Antibody Fv design against flagellar protein FliS from Sporosarcina

Target, whose residues carry no prefix: MDVKKAAERYQQTNYATLSTIEYVLLLLNECLRYVDIAETAIRTEHKEELYEYISKTQHLLFELMAATNTQLEEGKRLSSFYAYLNQCLVGVRLNKEPEILEMVTQHFVDLIESWEVAKQKGRIEKYTTPWI

Starting Fv, numbered sequentially along its heavy (H:) and light (L:) chains: VH: EVQLQESGPSLVKPSQTLSLTCSVTGDSKRRNRWSWIRKFPGNKLEYMGYISIAGITGYHPSLKSRISITRDTSKNQHYLQLSSVTTEDTATYYCANRNFDYWGEGTLVTVSA VL: DIVLTQSPATLSVTPGDSVSLSCRASQSIILDLHWYQQKSHESPRLLIKYTKFTQSGIPSRFSGSGSGTDFTLSINSVETEDFGMYFCQQWNNSLVTFGGGTKLEIK

Predicted starting complex, target first:
């Protein structure tokens, strides 16, 4: 499943503002940080921190879903992908498999790269497009 | 397991461009952001900037007018160029991955007339 | 920009002493603080990730604590192999910053 393609298609069909792009990046970067903390906790056998940071990541995934325009088909696909990541995190709470967290981490990295490209395009437009 | 190795000239004259290569081996599956860091003779570390897999760069504000980070994905290499160097750019230069789990061995670059 | 201020700049000790190295952030970074050791002619080595998670292969005499803006690296009973530079580091948005370092040297 190629999360970058899903995110790119959503971005192409949803004319998001630069402030909206920056908000999504804020949430995604927090997700990445929390998942990295959770992965570190599982490898160092800190179960309390593992559960805490999985829960924090799941909360942010719900915020990402809420920020996604699901009236668009590409928005439905992206929201479904966030739900899939949440299911992966539920599985980690039960089975404590660090490989699943590594996969989730890579997905957040891919999402962040996609949204950073969109941000860069928005920044260029802001600097080169005259005000109305 | 990832290995990083810096290479390039060890001596550069003032006003010239410092050019370094970071070669990455051992793990082509993990997508990463690659960073350049330098350590000055007084043991001070400075984060210089990064390049992502998609080619997005971010640079330290103090270097933004002089720095360029590029990549060649087919060779698994990243490149640092620092223009208009002075003796204050004398440092050991490192490349590292996104999480700083892996660092190169570092290469000392001396800027001297 | 988040500024990391390490103190002291130099710490002279005898092997067997216990020491604490300080890192202060200019604004809250919660737990996003990491500690590195760098010995002469070596690359930096990650000791502690996210304030307190000691990495695999790091001796148990190393520990980290703190939160928010004030962070501490503790070394219980310093050994001769521990002398060198210690750096704190944080990640914020798109750029990384390092503390100025603390040199741990033999008295």
């Amino acid at each position: 499943m190629d999360v970058k393609k899903a995110a790119e298609r959503y971005q192409q069909t949803n004319y998001a503002t630069l402030s909206t792009i920056e908000y999504v990046l804020l949430l995604l970067n927090e997700c990445l940080r929390y998942v990295d903390i959770a992965e570190t906790a599982i490898r160092t056998e800190h179960k309390e921190e593992l559960y805490e940071y999985i829960s924090k990541t799941q909360h942010l995934l719900f915020e990402l879903m809420a920020a996604t325009n699901t009236q668009l088909e590409e928005g439905k696909r992206l929201s479904s992908f966030y739900a899939y990541l949440n299911q992966c995190l539920v599985g980690v709470r039960l089975n404590k498999e660090p490989e699943i967290l590594e996969m989730v981490t890579q997905h957040f990295v891919d999402l962040i790269e996609s949204w950073e490209v969109a941000k860069q395009k928005g920044r260029i437009e802001k600097y080169t497009t005259p005000w109305i | 397991e990832v290995q990083l190795q810096e290479s390039g000239p060890s001596l550069v004259k003032p006003s010239q461009t410092l050019s370094l290569t970071c070669s990455v081996t051992g793990d082509s599956k993990r997508r990463n952001r690659w960073s350049w860091i330098r350590k000055f003779p007084g043991n001070k570390l400075e984060y210089m900037g990064y390049i992502s897999i998609a080619g997005i760069t971010g640079y330290h504000p103090s270097l933004k007018s002089r720095i360029s980070i590029t990549r060649d994905t087919s060779k698994n290499q990243h490149y640092l160029q620092l223009s208009s160097v002075t003796t204050e750019d004398t440092a050991t230069y490192y490349c590292a991955n996104r999480n700083f789990d892996y660092w190169g061995e570092g290469t000392l670059v001396t800027v001297s007339a | 920009d988040i500024v990391l201020t390490q103190s002291p700049a130099t710490l002279s000790v005898t092997p067997g002493d216990s020491v604490s190295l300080s890192c202060r952030a200019s604004q809250s970074i919660i737990l996003d603080l990491h500690w590195y050791q760098q010995k002469s002619h070596e690359s930096p080595r990650l000791l502690i990730k996210y304030t307190k998670f000691t990495q695999s292969g790091i001796p148990s005499r190393f520990s980290g604590s703190g939160s928010g803006t004030d962070f501490t690296l503790s070394i219980n009973s310093v050994e001769t192999e521990d002398f060198g530079m210690y750096f704190c580091q944080q990640w914020n948005n798109s750029l990384v910053t390092f503390g100025g370092g603390t040199k741990l040297e033999i008295k």

All structures here are predictions, and every effect on binding is computed from them rather than measured.

Step 1. H:I56T + L:F53Y gives a poorer predicted binder than the starting design, which remains the incumbent. In CDR-H2, H:I56 rests on V117, whereas threonine lies against E116 and Q120. In CDR-L2, L:F53 covers T40, A41, H46 and E49. Tyrosine adds T44 and a hydrogen bond to E49 but leaves A41, and L:K52 stops packing against E49. The polar gain may not repay the lost nonpolar contacts.

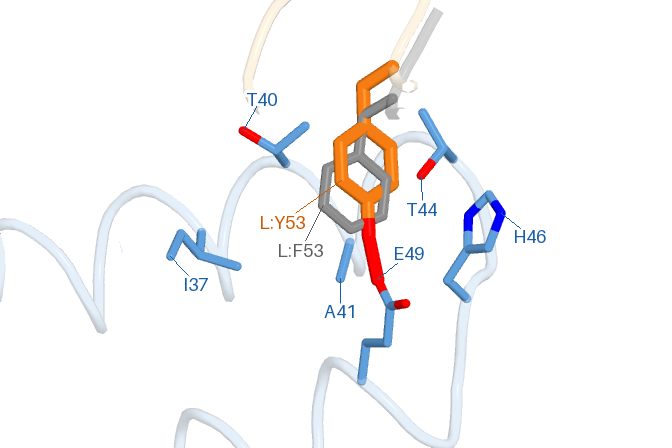
L:F53Y beside T40, A41, T44, H46 and E49, with the old side chain gray, the new one orange and target residues blue. These views use one predicted model apiece and draw its polar contacts as dashes; the text counts only contacts that most of the models share.

Step 2. With H:R31H + H:I56L + L:D32N, predicted affinity falls. Two salt bridges disappear: H:R31 in CDR-H1 to D110, and L:D32 in CDR-L1 to R33. The histidine finds no lasting partner, and the asparagine only grazes R33. Leucine keeps V117 and adds E116 and Q120, so the missing charge pairs are the likelier cause.

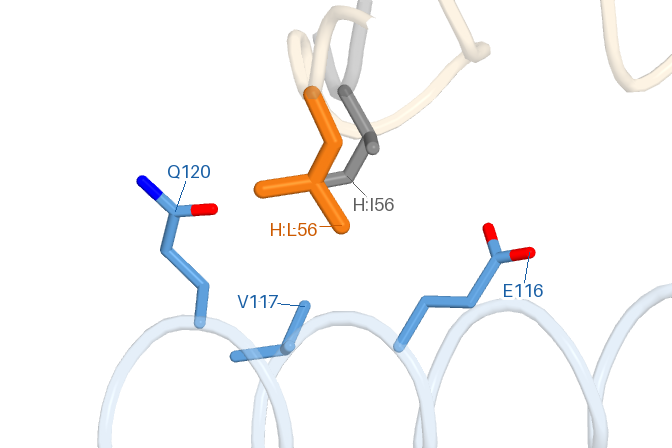
H:I56L with target residues E116, V117 and Q120.

Step 3. H:R30L + H:A54S leaves predicted binding about the same, and neither replacement is kept. H:30 only brushes Q106 as either residue. H:A54 packs against E113 and hydrogen-bonds to it through the backbone, while serine hydrogen-bonds to both E113 and K4. H:R31 also loses its close approach to the like-charged K4, but these changes bring no net benefit.

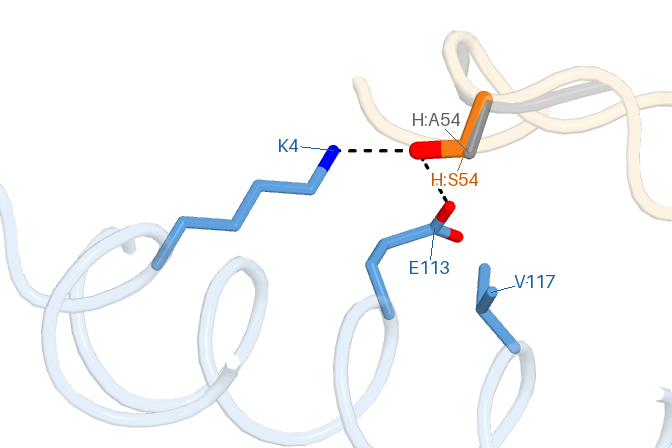
H:A54S near K4, E113 and V117.

Step 4. H:S52G + L:D32Y + L:F53I ranks lower than the incumbent. Glycine lacks the hydroxyl with which H:S52 bonds to E113. L:Y32 packs against R33 and hydrogen-bonds to E30 but cannot form the salt bridge. Isoleucine at L:53 retains only T40 from the patch the flat ring covers. Any of these losses could outweigh the new contacts, which include H:I53 against E113.

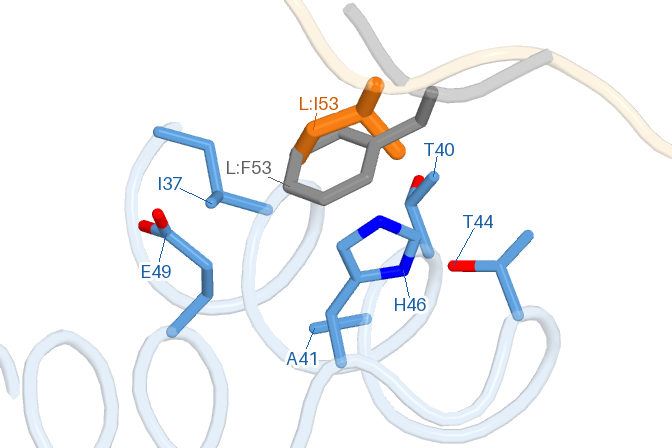
L:F53I with I37, T40, A41, T44, H46 and E49.

Step 5. Predicted binding is far weaker with H:R30Q + H:R31D + L:K52R. No reliable complex emerges, so only the old contacts offer clues. H:R31 pairs with D110, and an aspartate there would plausibly be repelled. Arginine preserves the charge that L:K52 offers E49, and H:R30 makes little contact, leaving the charge reversal as the main suspect.

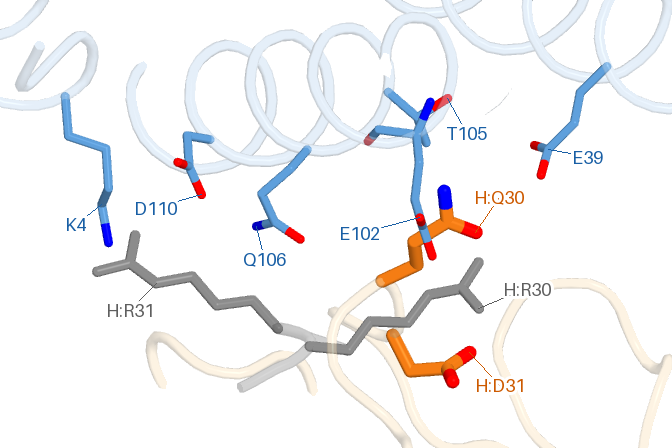
H:R30Q and H:R31D among K4, E102, Q106 and D110.

Step 6. H:I56Q + L:K49N is expected to hurt. Glutamine still reaches V117 and adds E116. The framework residue L:K49 forms a salt bridge with D36 and packs on T40, while asparagine offers only a hydrogen bond to T40. L:Y50 also loses its hydrogen bond to D36. H:R98 takes up a salt bridge with D36 and L:F53 gains I37, apparently without making up the difference.

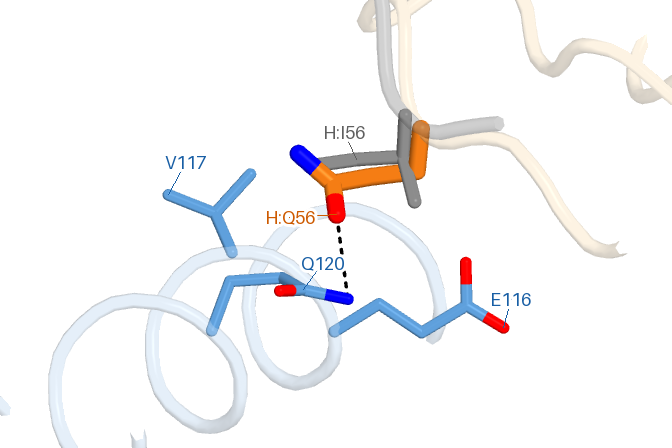
H:I56Q beside E116, V117 and Q120.

Step 7. H:R31E + H:I56F + H:R98V yields a much poorer predicted binder, with no trustworthy placement on the target. Again an acid replaces the partner of D110. Phenylalanine brings extra bulk to the V117 site, and valine removes a positive charge from CDR-H3, where H:R98 lightly touches L32 and V109. The parallel with step 5 suggests charge repulsion, though the other replacements may contribute.

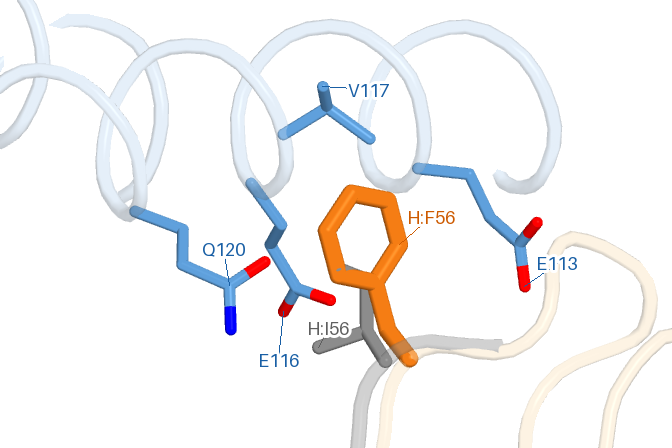
H:I56F laid onto the incumbent's pose, with E113, E116, V117 and Q120.

Step 8. Predicted affinity falls with H:A54N + H:I56Q + L:K49R. Asparagine hydrogen-bonds to K4 and E113, much as serine does in step 3, and glutamine stays on V117. L:R49 keeps T40 but misses the salt bridge with D36 despite its positive charge. That loss, or a polar side chain against valine, may explain the decline.

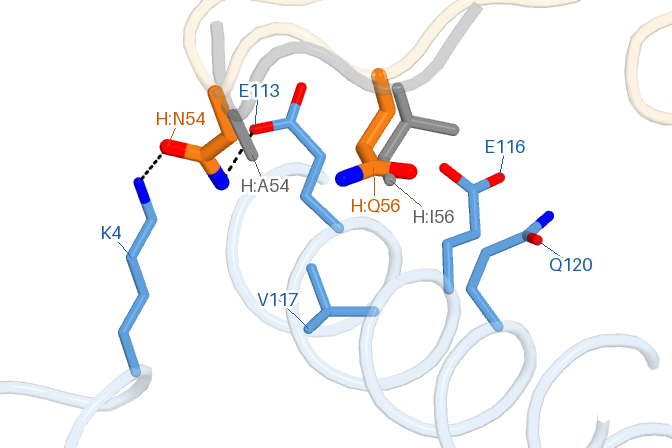
H:A54N and H:I56Q with K4, E113, E116, V117 and Q120.

Step 9. H:S52Q + H:N99G + L:F53K ranks far lower, and the model cannot dock it with confidence. The replacements alter a hydrogen-bond partner of E113, a CDR-H3 residue that skims D36, and the ring covering T40 and A41. A flexible, charged lysine is probably a poor substitute for that ring, and glycine may loosen the loop, but the effects cannot be separated.

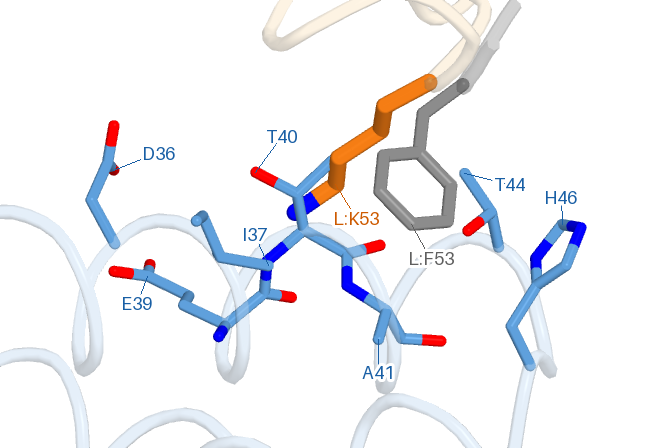
L:F53K laid onto the incumbent's pose, near T40, A41, T44 and H46.

Step 10. H:R30G + L:Y50E makes predicted binding much weaker, again without a dependable pose. L:Y50 in CDR-L2 hydrogen-bonds to D36 and packs against D36 and I37. Glutamate removes the ring and would set one acid beside another. Since H:30 tolerates leucine in step 3, the lost tyrosine is the more probable cause, although glycine could also unsettle CDR-H1.

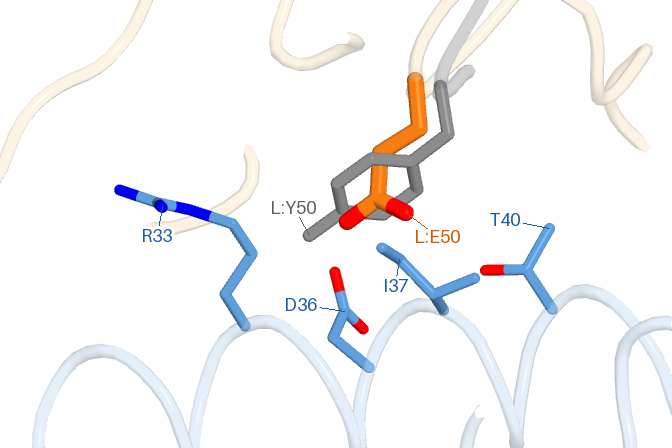
L:Y50E laid onto the incumbent's pose, with R33, D36, I37 and T40.

Step 11. H:G58N + H:F100L + L:I30D is a better predicted binder and becomes the incumbent. Neither heavy-chain position holds a steady target contact before or after. L:I30 has none either, but aspartate there forms a salt bridge with R33, which already pairs with L:D32. Elsewhere, H:I53 gains packing on E113 and L:L31 on I37, and H:R31 is no longer close to K4. The second acid at R33 is the most direct explanation, though it is not tested alone.

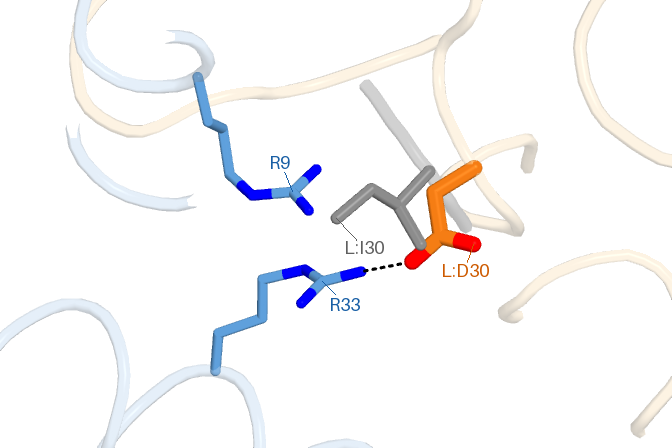
L:I30D with target residues R9 and R33.

Step 12. H:I53H + H:I56H + L:Q55N ranks below the new incumbent. H:I53 packs on E113 and bonds to it through the backbone, whereas histidine hardly reaches it. H:H56 trades V117 for packing and a hydrogen bond at Q120, and L:N55 loses faint contacts with T40 and T44. H:S52 also lets go of E113, while L:K49 and L:Y50 lose their bonds to D36, which pairs with H:R98 instead. The loosened hold on both acids probably matters.

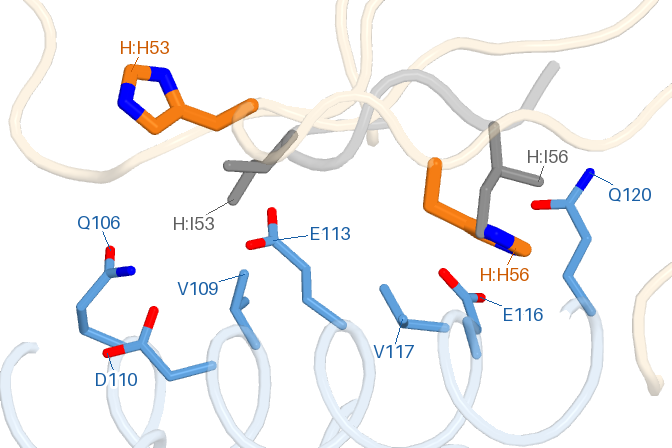
H:I56H and H:I53H with V109, E113, E116, V117 and Q120.

Step 13. Predicted affinity rises with L:L31V + L:Q55M, and both are carried forward. L:L31 packs against I37 and Y53, while the shorter valine only brushes these and R33. Methionine at L:55 is as peripheral as glutamine, just grazing T40. L:F53 gains packing on I37, but the contacts do not clearly explain the improvement.

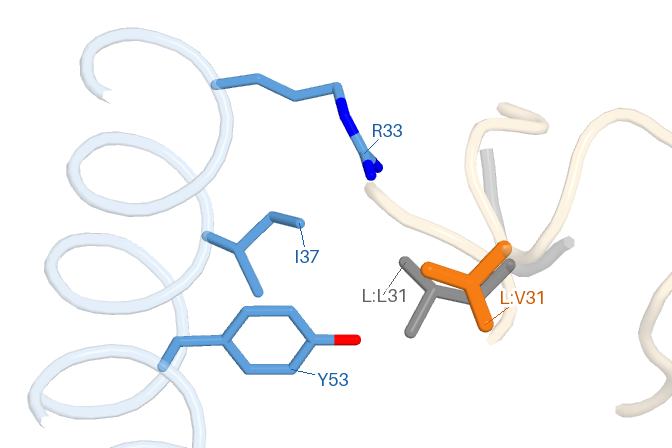
L:L31V beside R33, I37 and Y53.

Step 14. H:S52F + H:A54K + H:N99L is expected to help, and this variant takes over as incumbent. Phenylalanine exchanges the serine's hydrogen bond to E113 for packing across V109, I112 and E113. H:K54 keeps the backbone bond to E113 and packs against E113 and K4, despite sharing the latter's charge. H:99 still only skims D36. The pose shifts: H:N32 now packs on V109 and hydrogen-bonds to D110, H:R31 loses its salt bridge, H:I53 largely leaves E113, and H:R30 nears the like-charged R43. Covering the nonpolar V109 and I112 plausibly outweighs these costs, although no variant isolates the phenylalanine.

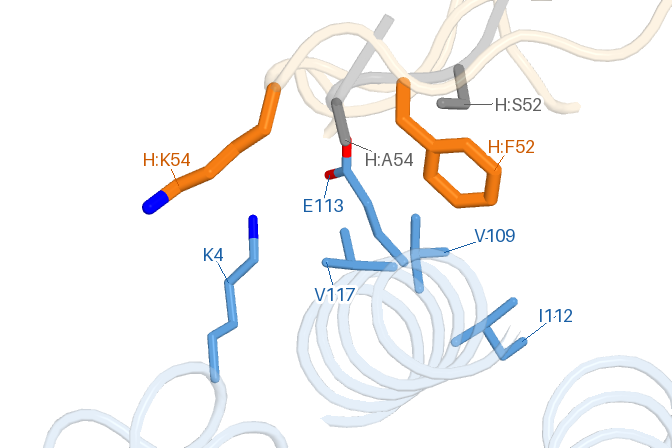
H:S52F and H:A54K with K4, V109, I112, E113 and V117.

Step 15. With H:I53V + H:L99W, predicted binding is far weaker, so the incumbent stands. H:53 is marginal as either residue. Tryptophan hydrogen-bonds to D36 and packs against D36 and T105, and the pose shifts again. L:K49 and L:Y50 regain bonds to D36, but the salt bridges from H:R98 to D36 and from H:R30 to E102 break, and H:N32 leaves V109. The large ring may push the heavy chain out of a better arrangement.

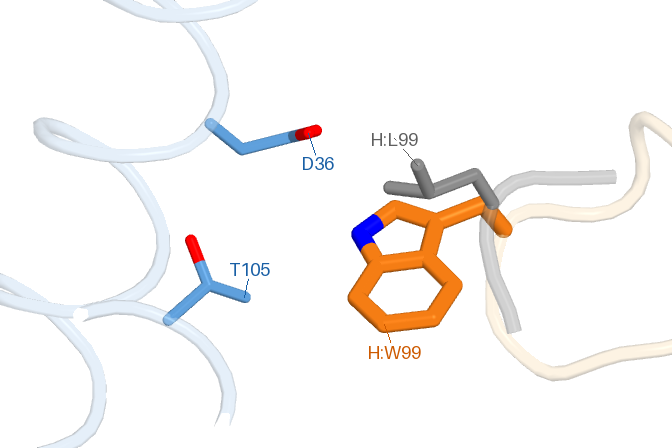
H:L99W with target residues D36 and T105.

The best design is that of step 14, which combines the replacements of steps 11, 13 and 14. It is a far better predicted binder than the start, and its interface is modelled with confidence.

Final Fv: VH: EVQLQESGPSLVKPSQTLSLTCSVTGDSKRRNRWSWIRKFPGNKLEYMGYIFIKGITNYHPSLKSRISITRDTSKNQHYLQLSSVTTEDTATYYCANRLLDYWGEGTLVTVSA VL: DIVLTQSPATLSVTPGDSVSLSCRASQSIDVDLHWYQQKSHESPRLLIKYTKFTMSGIPSRFSGSGSGTDFTLSINSVETEDFGMYFCQQWNNSLVTFGGGTKLEIK

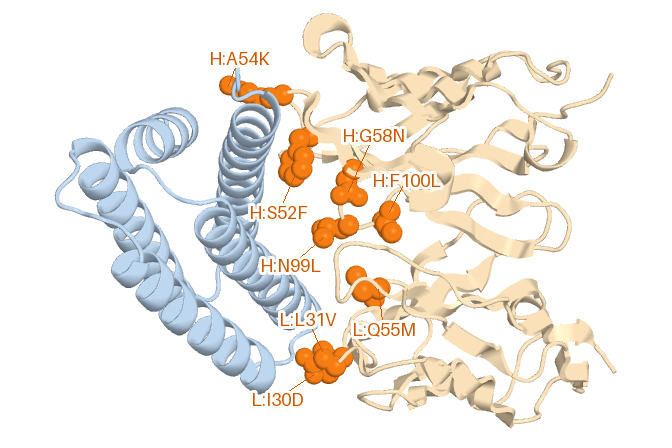
The whole final complex, with the target pale blue, the binder pale orange and side chains that differ from the start as orange spheres.

On this largely helical face of FliS, the predictions favor matched charges around well-covered nonpolar patches. For the light chain, that means acids at L:30 and L:32 facing R33, lysine at L:52 facing E49, tyrosine at L:50 over D36, I37 and T40, and phenylalanine at L:53 across the surface from T40 to E49. For the heavy chain, they favor phenylalanine at H:52 over V109 and I112, isoleucine at H:56 on V117, and backbone hydrogen bonds from H:54 through H:56 to E113. In the final pose, arginines at H:30 and H:98 answer the acids E39, E102 and D36, while H:N32 bonds to Q106 and D110.

The predictions disfavor variants with acids at H:31 or L:50, near D110 and D36, as well as those that remove the charge at L:32 or put tryptophan at H:99. Every variant replacing H:I56, L:K49 or L:F53 also ranks lower, and an extra side-chain hydrogen bond often fails to offset lost packing or a lost salt bridge. Because replacements always come in groups, these preferences for individual positions remain inferences.